Side-chain edits in a minibinder against a bacterial PTS EIIB type-2 domain

The surface covered by the binder consisted of one helix, the loop leading into it, and a few neighbouring residues, mostly in loops. It belonged to a bacterial PTS EIIB type-2 domain-containing protein, and the binder was an 82-residue minibinder. All structures and effects described here were predicted by a model, and none was verified by measurement.

Target sequence: MKILAVCGFGVGSSMILKMSIEKVLKEMNISAEVNNTDINDARGADCDVILTSAELHRELEGTCNVPVYPVKKYMDLVEVREVLEKFLSER

Starting binder sequence: SARQRALNILRRALRRGYIGPEDLRQLSRVVNEVENPGDMRDLLGDLEDIMEAAPRLTPKQVDRAIAAAMVRALAKVAARAQ

In silico complex, binder last:
């Protein structure tokens, strides 16, 4: 399973989102590859799911072949867990 | 305060094009999560060093360095919570 954390500029805040995803996956005992990138590279990326901001979710929705989920607070492990659980239940 | 100085560095990074508005929002939340004064001084020092080096770096290198400092600060916050 490949998870991609996306931000709109460079790789800055997406590193924070990646860290949160990795922590939640460890808590859930789920093995997955987690990467981060910017929106310019996201459309062509090889992944199963994208987590990003609400703003970028609107830009990516419908242009990607994979599910895209918004996260409001990248460092909020409860929110990130809820998003990952939703993806896993819907996959 | 060290917190306010760190937040001011992030605003300067935004003005200079090193980070975007979403980065400012997310990274400011990280700064506000740091409660230990020593950890805050460490983060501030890292940010100050990055901005001093910034003229010799690409904007993406500056962005990545700032984010790495934030990840280190969050790791310390998490370690103290255990």
């Amino acid at each position: 399973m490949k998870i991609l954390a996306v931000c709109g500029f460079g790789v800055g805040s997406s590193m924070i989102l990646k860290m949160s995803i990795e922590k939640v996956l460890k808590e859930m005992n789920i093995s997955a590859e987690v990467n981060n990138t910017d929106i310019n590279d996201a459309r062509g990326a090889d992944c199963d799911v994208i987590l990003t901001s609400a703003e970028l979710h609107r830009e990516l929705e419908g242009t990607c072949n994979v599910p895209v989920y918004p996260v409001k607070k990248y460092m909020d492990l409860v929110e990130v867990r809820e998003v990952l659980e939703k993806f896993l239940s819907e996959r | 305060s060290a917190r306010q100085r760190a937040l001011n560095i992030l605003r300067r990074a935004l003005r200079r094009g090193y980070i975007g508005p979403e980065d400012l929002r997310q990274l400011s939340r990280v700064v506000n999560e740091v409660e230990n004064p020593g950890d805050m001084r460490d983060l501030l020092g890292d940010l100050e060093d990055i901005m001093e080096a910034a003229p010799r770096l690409t904007p993406k290198q500056v962005d990545r360095a700032i984010a790495a400092a934030m990840v280190r600060a969050l790791a310390k916050v998490a370690a103290r919570a255990q």

The binder met the target with its second and fourth helices. Binder Asp23 and Asp63 hydrogen-bonded to the start of the target helix, Val11 to Ser13, while binder Gln26, Arg29 and Glu33 reached the target loop from Lys72 to Met75. Each variant was ranked against the parent sequence, meaning the best design up to that point.

Trial 1 made the edit p.Leu27Phe in the binder's second helix, and predicted affinity rose sharply. Leucine had only grazed target Ile16, whereas phenylalanine lay against target Gly12, Ser13 and Ile16. The broad ring probably filled space left open by glycine's lack of a side chain. The edit was carried forward.

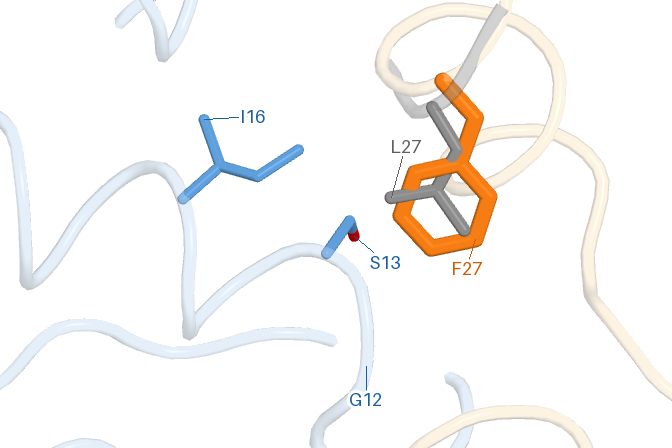
The p.Leu27Phe edit, with the old side chain in gray, the new one in orange, and target Gly12, Ser13 and Ile16 in blue. Dashes in these pictures mark polar contacts in a single prediction; a bond that most other predictions lack is treated as absent in the text.

In trial 2, p.Arg64Tyr in the fourth helix reduced predicted binding. Arginine had rested on target Val11, and tyrosine touched both Val11 and Met15. The contacts did not explain the decline, but they showed that an added contact need not be a gain. Binder Arg64 stayed.

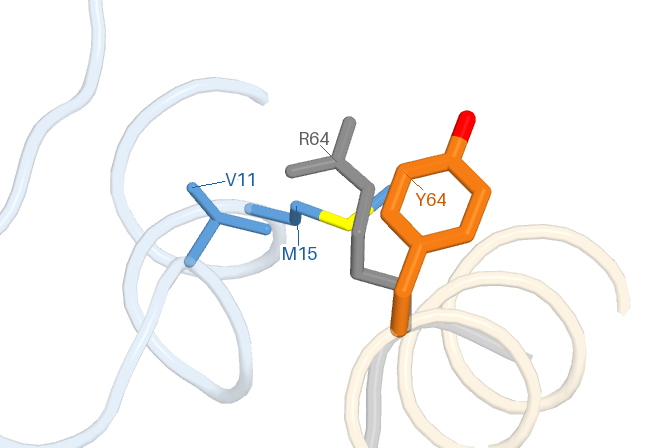
The p.Arg64Tyr edit beside target Val11 and Met15.

Trial 3 put p.Glu22Lys in the second helix, and computed binding went down steeply. Glutamate had packed against target Ser53 and Tyr74, close to the negative charge of target Glu55. Reversing the charge might have looked helpful, yet the model could no longer place the binder reliably. The glutamate's fit may have mattered more than the repulsion, and it was retained.

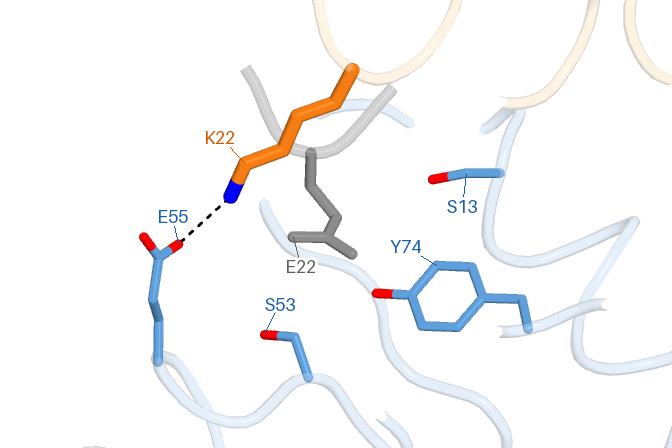
The p.Glu22Lys edit with target Ser13, Ser53, Glu55 and Tyr74.

With p.Tyr18Ile, in a binder loop, trial 4 left predicted binding essentially unchanged. Both side chains merely brushed target Phe9, suggesting a peripheral position. Binder Asp63 picked up contacts with target Gly10 and Val11 to no clear benefit, and the edit was not kept.

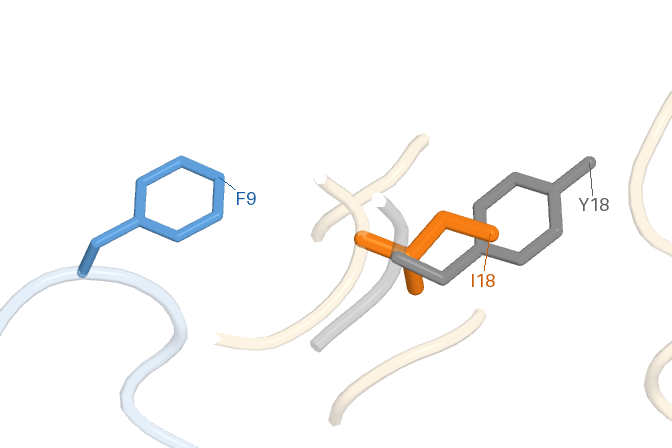
The p.Tyr18Ile edit near target Phe9.

Trial 5 combined p.Phe27Val in the second helix with p.Asp63Asn in the fourth. Predicted affinity fell greatly, and no dependable bound arrangement emerged. Valine was probably too short to cover target Gly12, Ser13 and Ile16 as the ring had, while asparagine removed a charge beside the backbone of target Gly12. The trial could not separate these effects, and the pair was discarded.

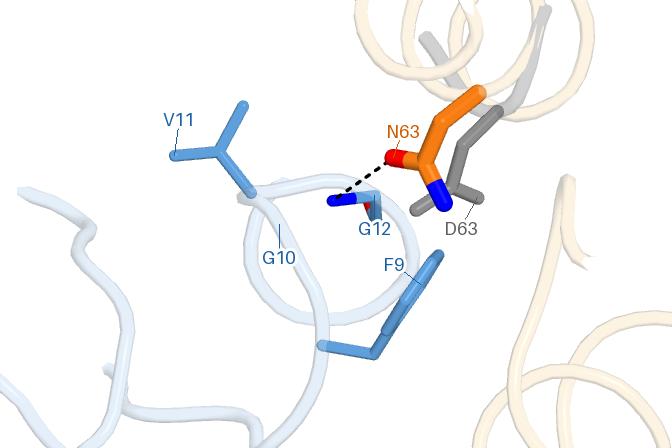
The p.Asp63Asn edit with target Phe9, Gly10, Val11 and Gly12.

Trial 6 tested p.Asp23Gln in the second helix, and predicted binding was much reduced. Aspartate had hydrogen-bonded to both the backbone and the side chain of target Ser13; with glutamine, the binder's placement became uncertain. The first turn of a helix exposes backbone NH groups that suit a carboxylate, and a longer, neutral amide plausibly fitted them poorly. Binder Asp23 remained.

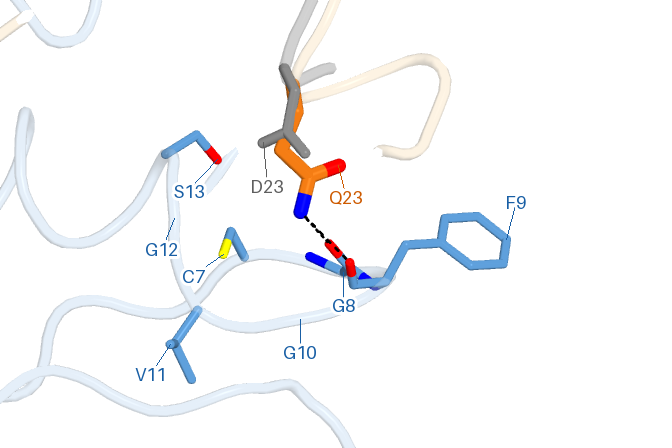
The p.Asp23Gln edit beside the target stretch from Cys7 to Ser13.

In trial 7, p.Val71Phe in the fourth helix sent computed binding far down. Valine had sat against target Met19, and the variant gave no trustworthy complex to inspect. The ring may have been too bulky for the gap between binder and target helices. The parent sequence stood.

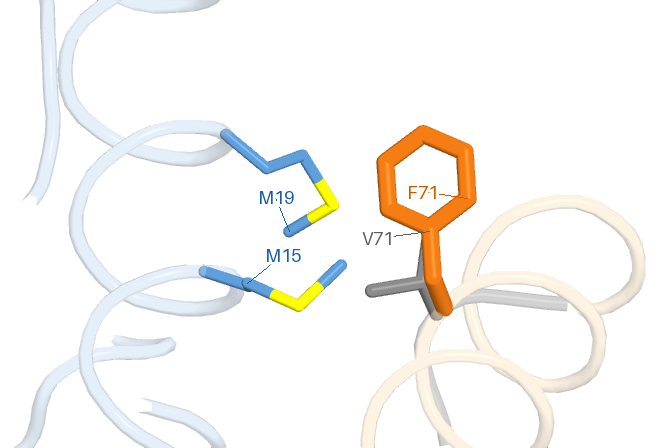
The p.Val71Phe edit with target Met15 and Met19.

Trial 8 paired p.Asp23Met with p.Glu33Phe, both in the second helix, and predicted affinity fell sharply. Methionine could not reproduce the aspartate's hydrogen bonds to target Ser13, and phenylalanine added bulk where glutamate had met target Met75. The model found no convincing way to seat the binder. This agreed with trial 6, although either edit could have contributed, and neither was kept.

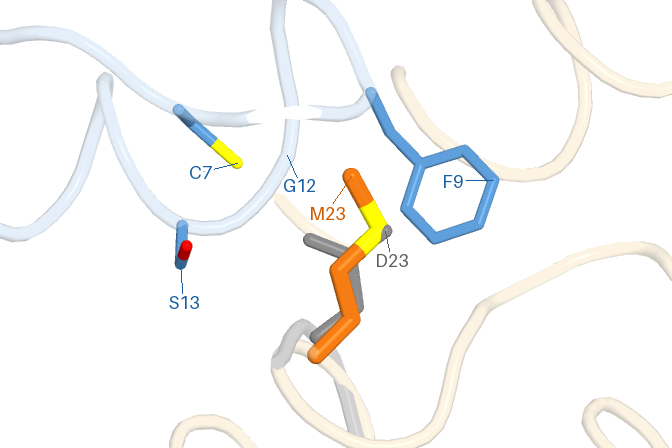
The p.Asp23Met edit with target Cys7, Phe9, Gly12 and Ser13.

The edit in trial 9, p.Glu33Ala, was expected to enhance affinity. Alanine touched target Met75 just as glutamate had, so the contacts alone offered no explanation. Possibly a methyl group avoided the cost of holding a charge beside a nonpolar side chain. The edit joined the parent sequence.

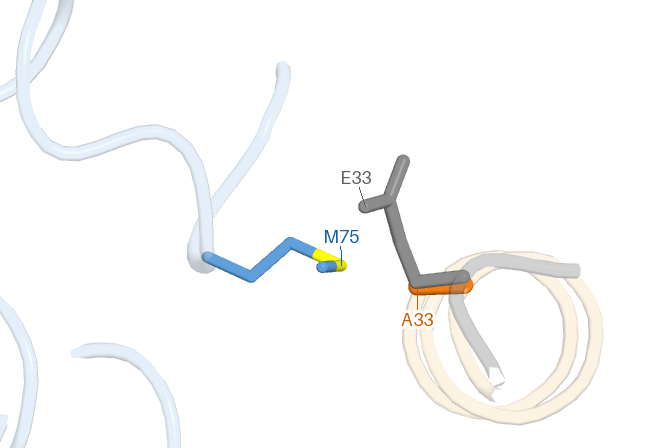
The p.Glu33Ala edit next to target Met75.

Trial 10 introduced p.Gln26Met in the second helix, and predicted binding was severely reduced. Glutamine had leaned on target Ser13 and Tyr74 and hydrogen-bonded to the backbone of target Lys72 and Tyr74. Methionine is similar in length but lacks the amide, so losing those bonds was a likely reason that the complex could not be modelled with confidence. Binder Gln26 was retained.

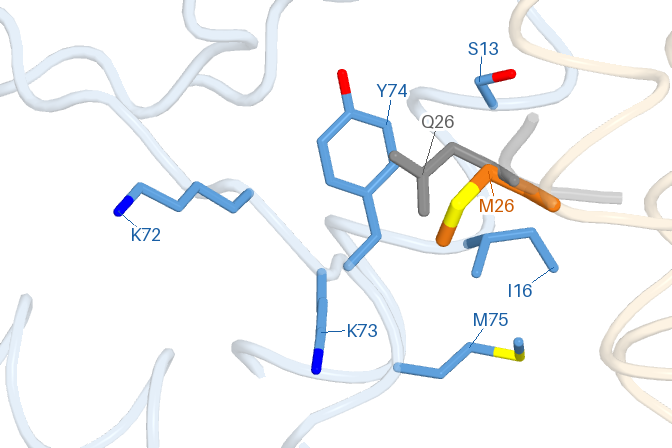
The p.Gln26Met edit with target Ser13, Ile16 and Lys72 to Met75.

After p.Arg29Glu in the second helix, in trial 11, computed binding stayed about level. Arginine had touched target Lys73; glutamate touched Lys73 and Met75, and binder Glu22 gained a hydrogen bond to target Tyr74. An opposite charge near the lysine brought no evident advantage, perhaps because water screened the attraction. The edit was left out.

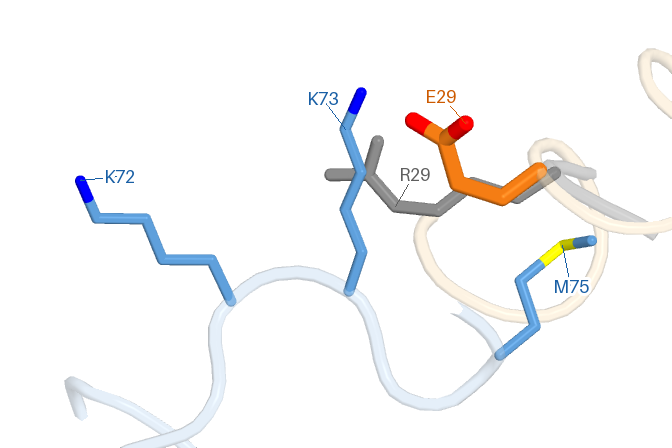
The p.Arg29Glu edit with target Lys72, Lys73 and Met75.

Trial 12 brought together p.Asp63Asn and p.Ala78Tyr in the fourth helix, and predicted binding improved. Where alanine had scarcely reached target Lys23, tyrosine packed against target Met19, Lys23 and Leu77 and hydrogen-bonded to target Ser20 and the Met75 backbone. Asparagine kept the aspartate's bond to the backbone of target Gly12, lost that to Val11, and touched Phe9. A ring tipped with a hydroxyl seemed well suited to its partly nonpolar, partly polar patch, but neither edit was tested alone, so the gain belonged to the pair. Both were carried forward.

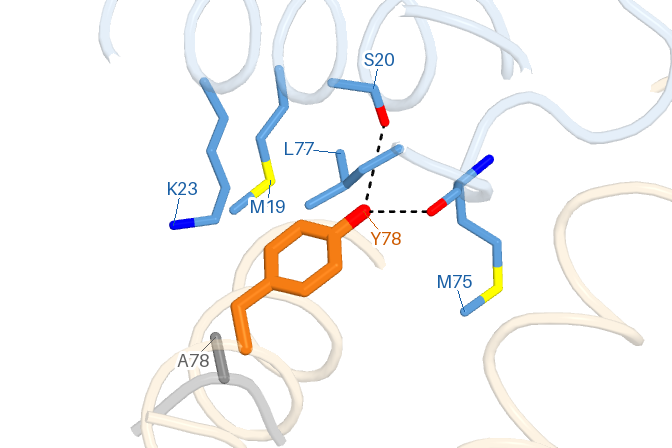
The p.Ala78Tyr edit among target Met19, Ser20, Lys23, Met75 and Leu77.

In trial 13, p.Ala67Gly in the fourth helix raised predicted affinity. Alanine had pressed on target Gly12 and Met15, which glycine hardly touched. Elsewhere, however, binder Asn63 gained a hydrogen bond to the backbone of target Val11, binder Arg64 came against Val11, and binder Met70 met target Ile16. Glycine usually costs helix stability, but removing the methyl group may have let this helix settle closer. The edit was kept.

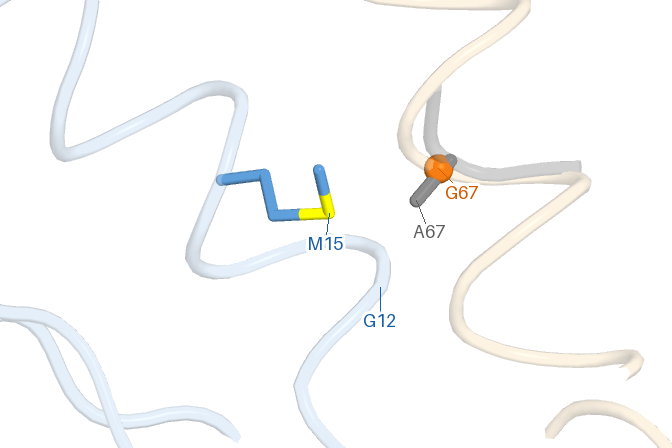
The p.Ala67Gly edit facing target Gly12 and Met15.

Trial 14 made p.Gly67Gln at the same position, and computed binding went down by a wide margin. Glutamine restored packing against target Gly12 and Met15, but binder Asn63 lost its contacts with target Phe9 and Val11, and binder Glu22 parted from target Ser53. The side chain apparently acted as a wedge, and the edit was dropped.

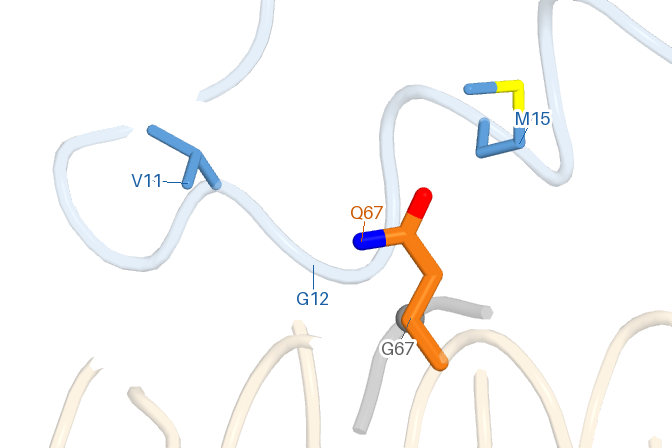
The p.Gly67Gln edit with target Val11, Gly12 and Met15.

Trial 15 placed p.Gly20Ser in a binder loop, and predicted affinity held roughly steady. Both residues made only glancing contact with target Phe9, and the added hydroxyl found no partner on the target. The parent sequence kept its glycine.

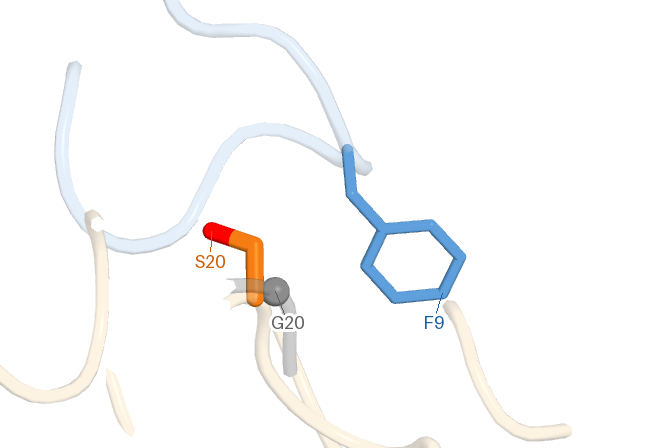
The binder's p.Gly20Ser edit near target Phe9.

Together, p.Arg64Tyr and p.Gly67Ile in trial 16 were expected to reduce affinity. Tyrosine rested on target Val11 as arginine had, and isoleucine, unlike glycine, packed against target Val11, Gly12 and Met15. Binder Asp23 and Leu74 gained contacts, but binder Phe27 lost target Gly12, and binder Asn63 again lost target Phe9 and Val11. This resembled the crowding inferred in trial 14, although the tyrosine had also been unfavorable alone in trial 2. Neither edit was adopted.

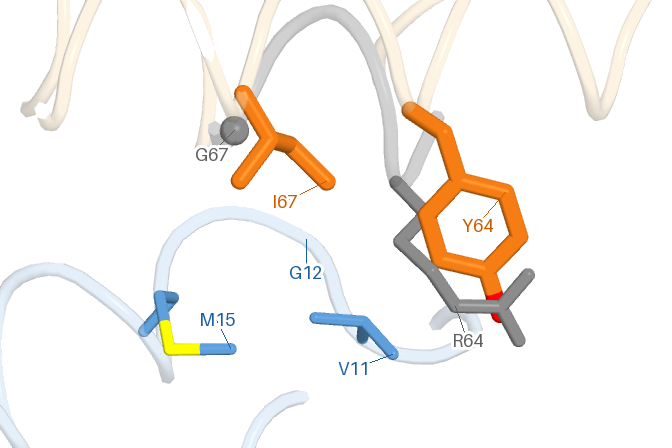
The p.Gly67Ile and p.Arg64Tyr edits with target Val11, Gly12 and Met15.

Trial 17 applied p.Val71Phe to the updated parent sequence, and predicted binding was reduced. Valine by then nestled among target Met15, Ile16 and Met19, whereas phenylalanine retained only Met19, although binder Leu74 gained contact with target Ile16. The decline was milder than in trial 7, but both suggested a site shaped for a compact side chain. Valine stayed.

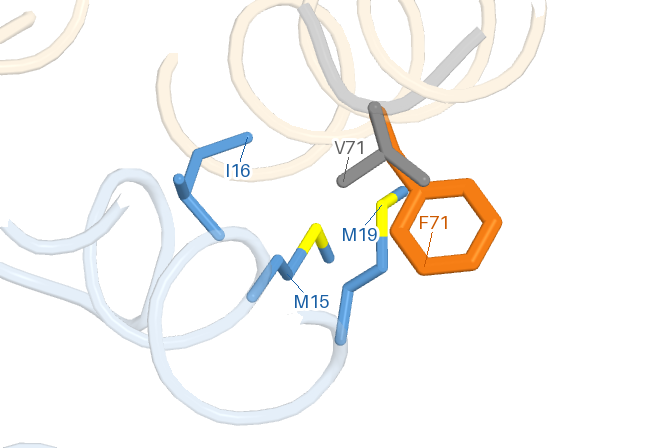
The p.Val71Phe edit with target Met15, Ile16 and Met19.

The best design overall came from trial 13 and carried p.Leu27Phe, p.Glu33Ala, p.Asp63Asn, p.Ala67Gly and p.Ala78Tyr. Its predicted binding was far better than that of the starting design, and its interface was modelled with confidence.

Final binder sequence: SARQRALNILRRALRRGYIGPEDLRQFSRVVNAVENPGDMRDLLGDLEDIMEAAPRLTPKQVNRAIGAAMVRALAKVYARAQ

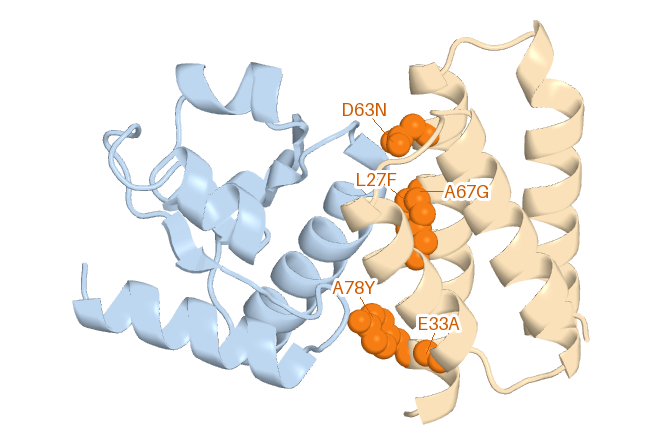
The whole final complex, with the target in pale blue, the binder in pale orange, and side chains that differ from the start as orange spheres.

Against this target, the predictions favored polar side chains matched to exposed backbone: binder Asp23 at target Ser13, and binder Gln26 at target Lys72 and Tyr74. Binder position 63 bonded to the start of the target helix as either aspartate or asparagine. Aromatic rings were favored where there was room, with binder Phe27 over target Gly12 and Ile16, and binder Tyr78, tested only alongside Asn63, among target Met19, Lys23 and Leu77. Elsewhere the predictions preferred small binder residues: glycine at 67, valine at 71 and alanine at 33.

The changes they disfavored in the binder were replacing Asp23 or Gln26, adding bulk at 67 or 71, and placing lysine at 22 or tyrosine at 64, while the edits at 18, 20 and 29 made little difference. In the model, this surface rewarded a binder that filled open space while lying close enough to preserve its hydrogen bonds to the target's backbone.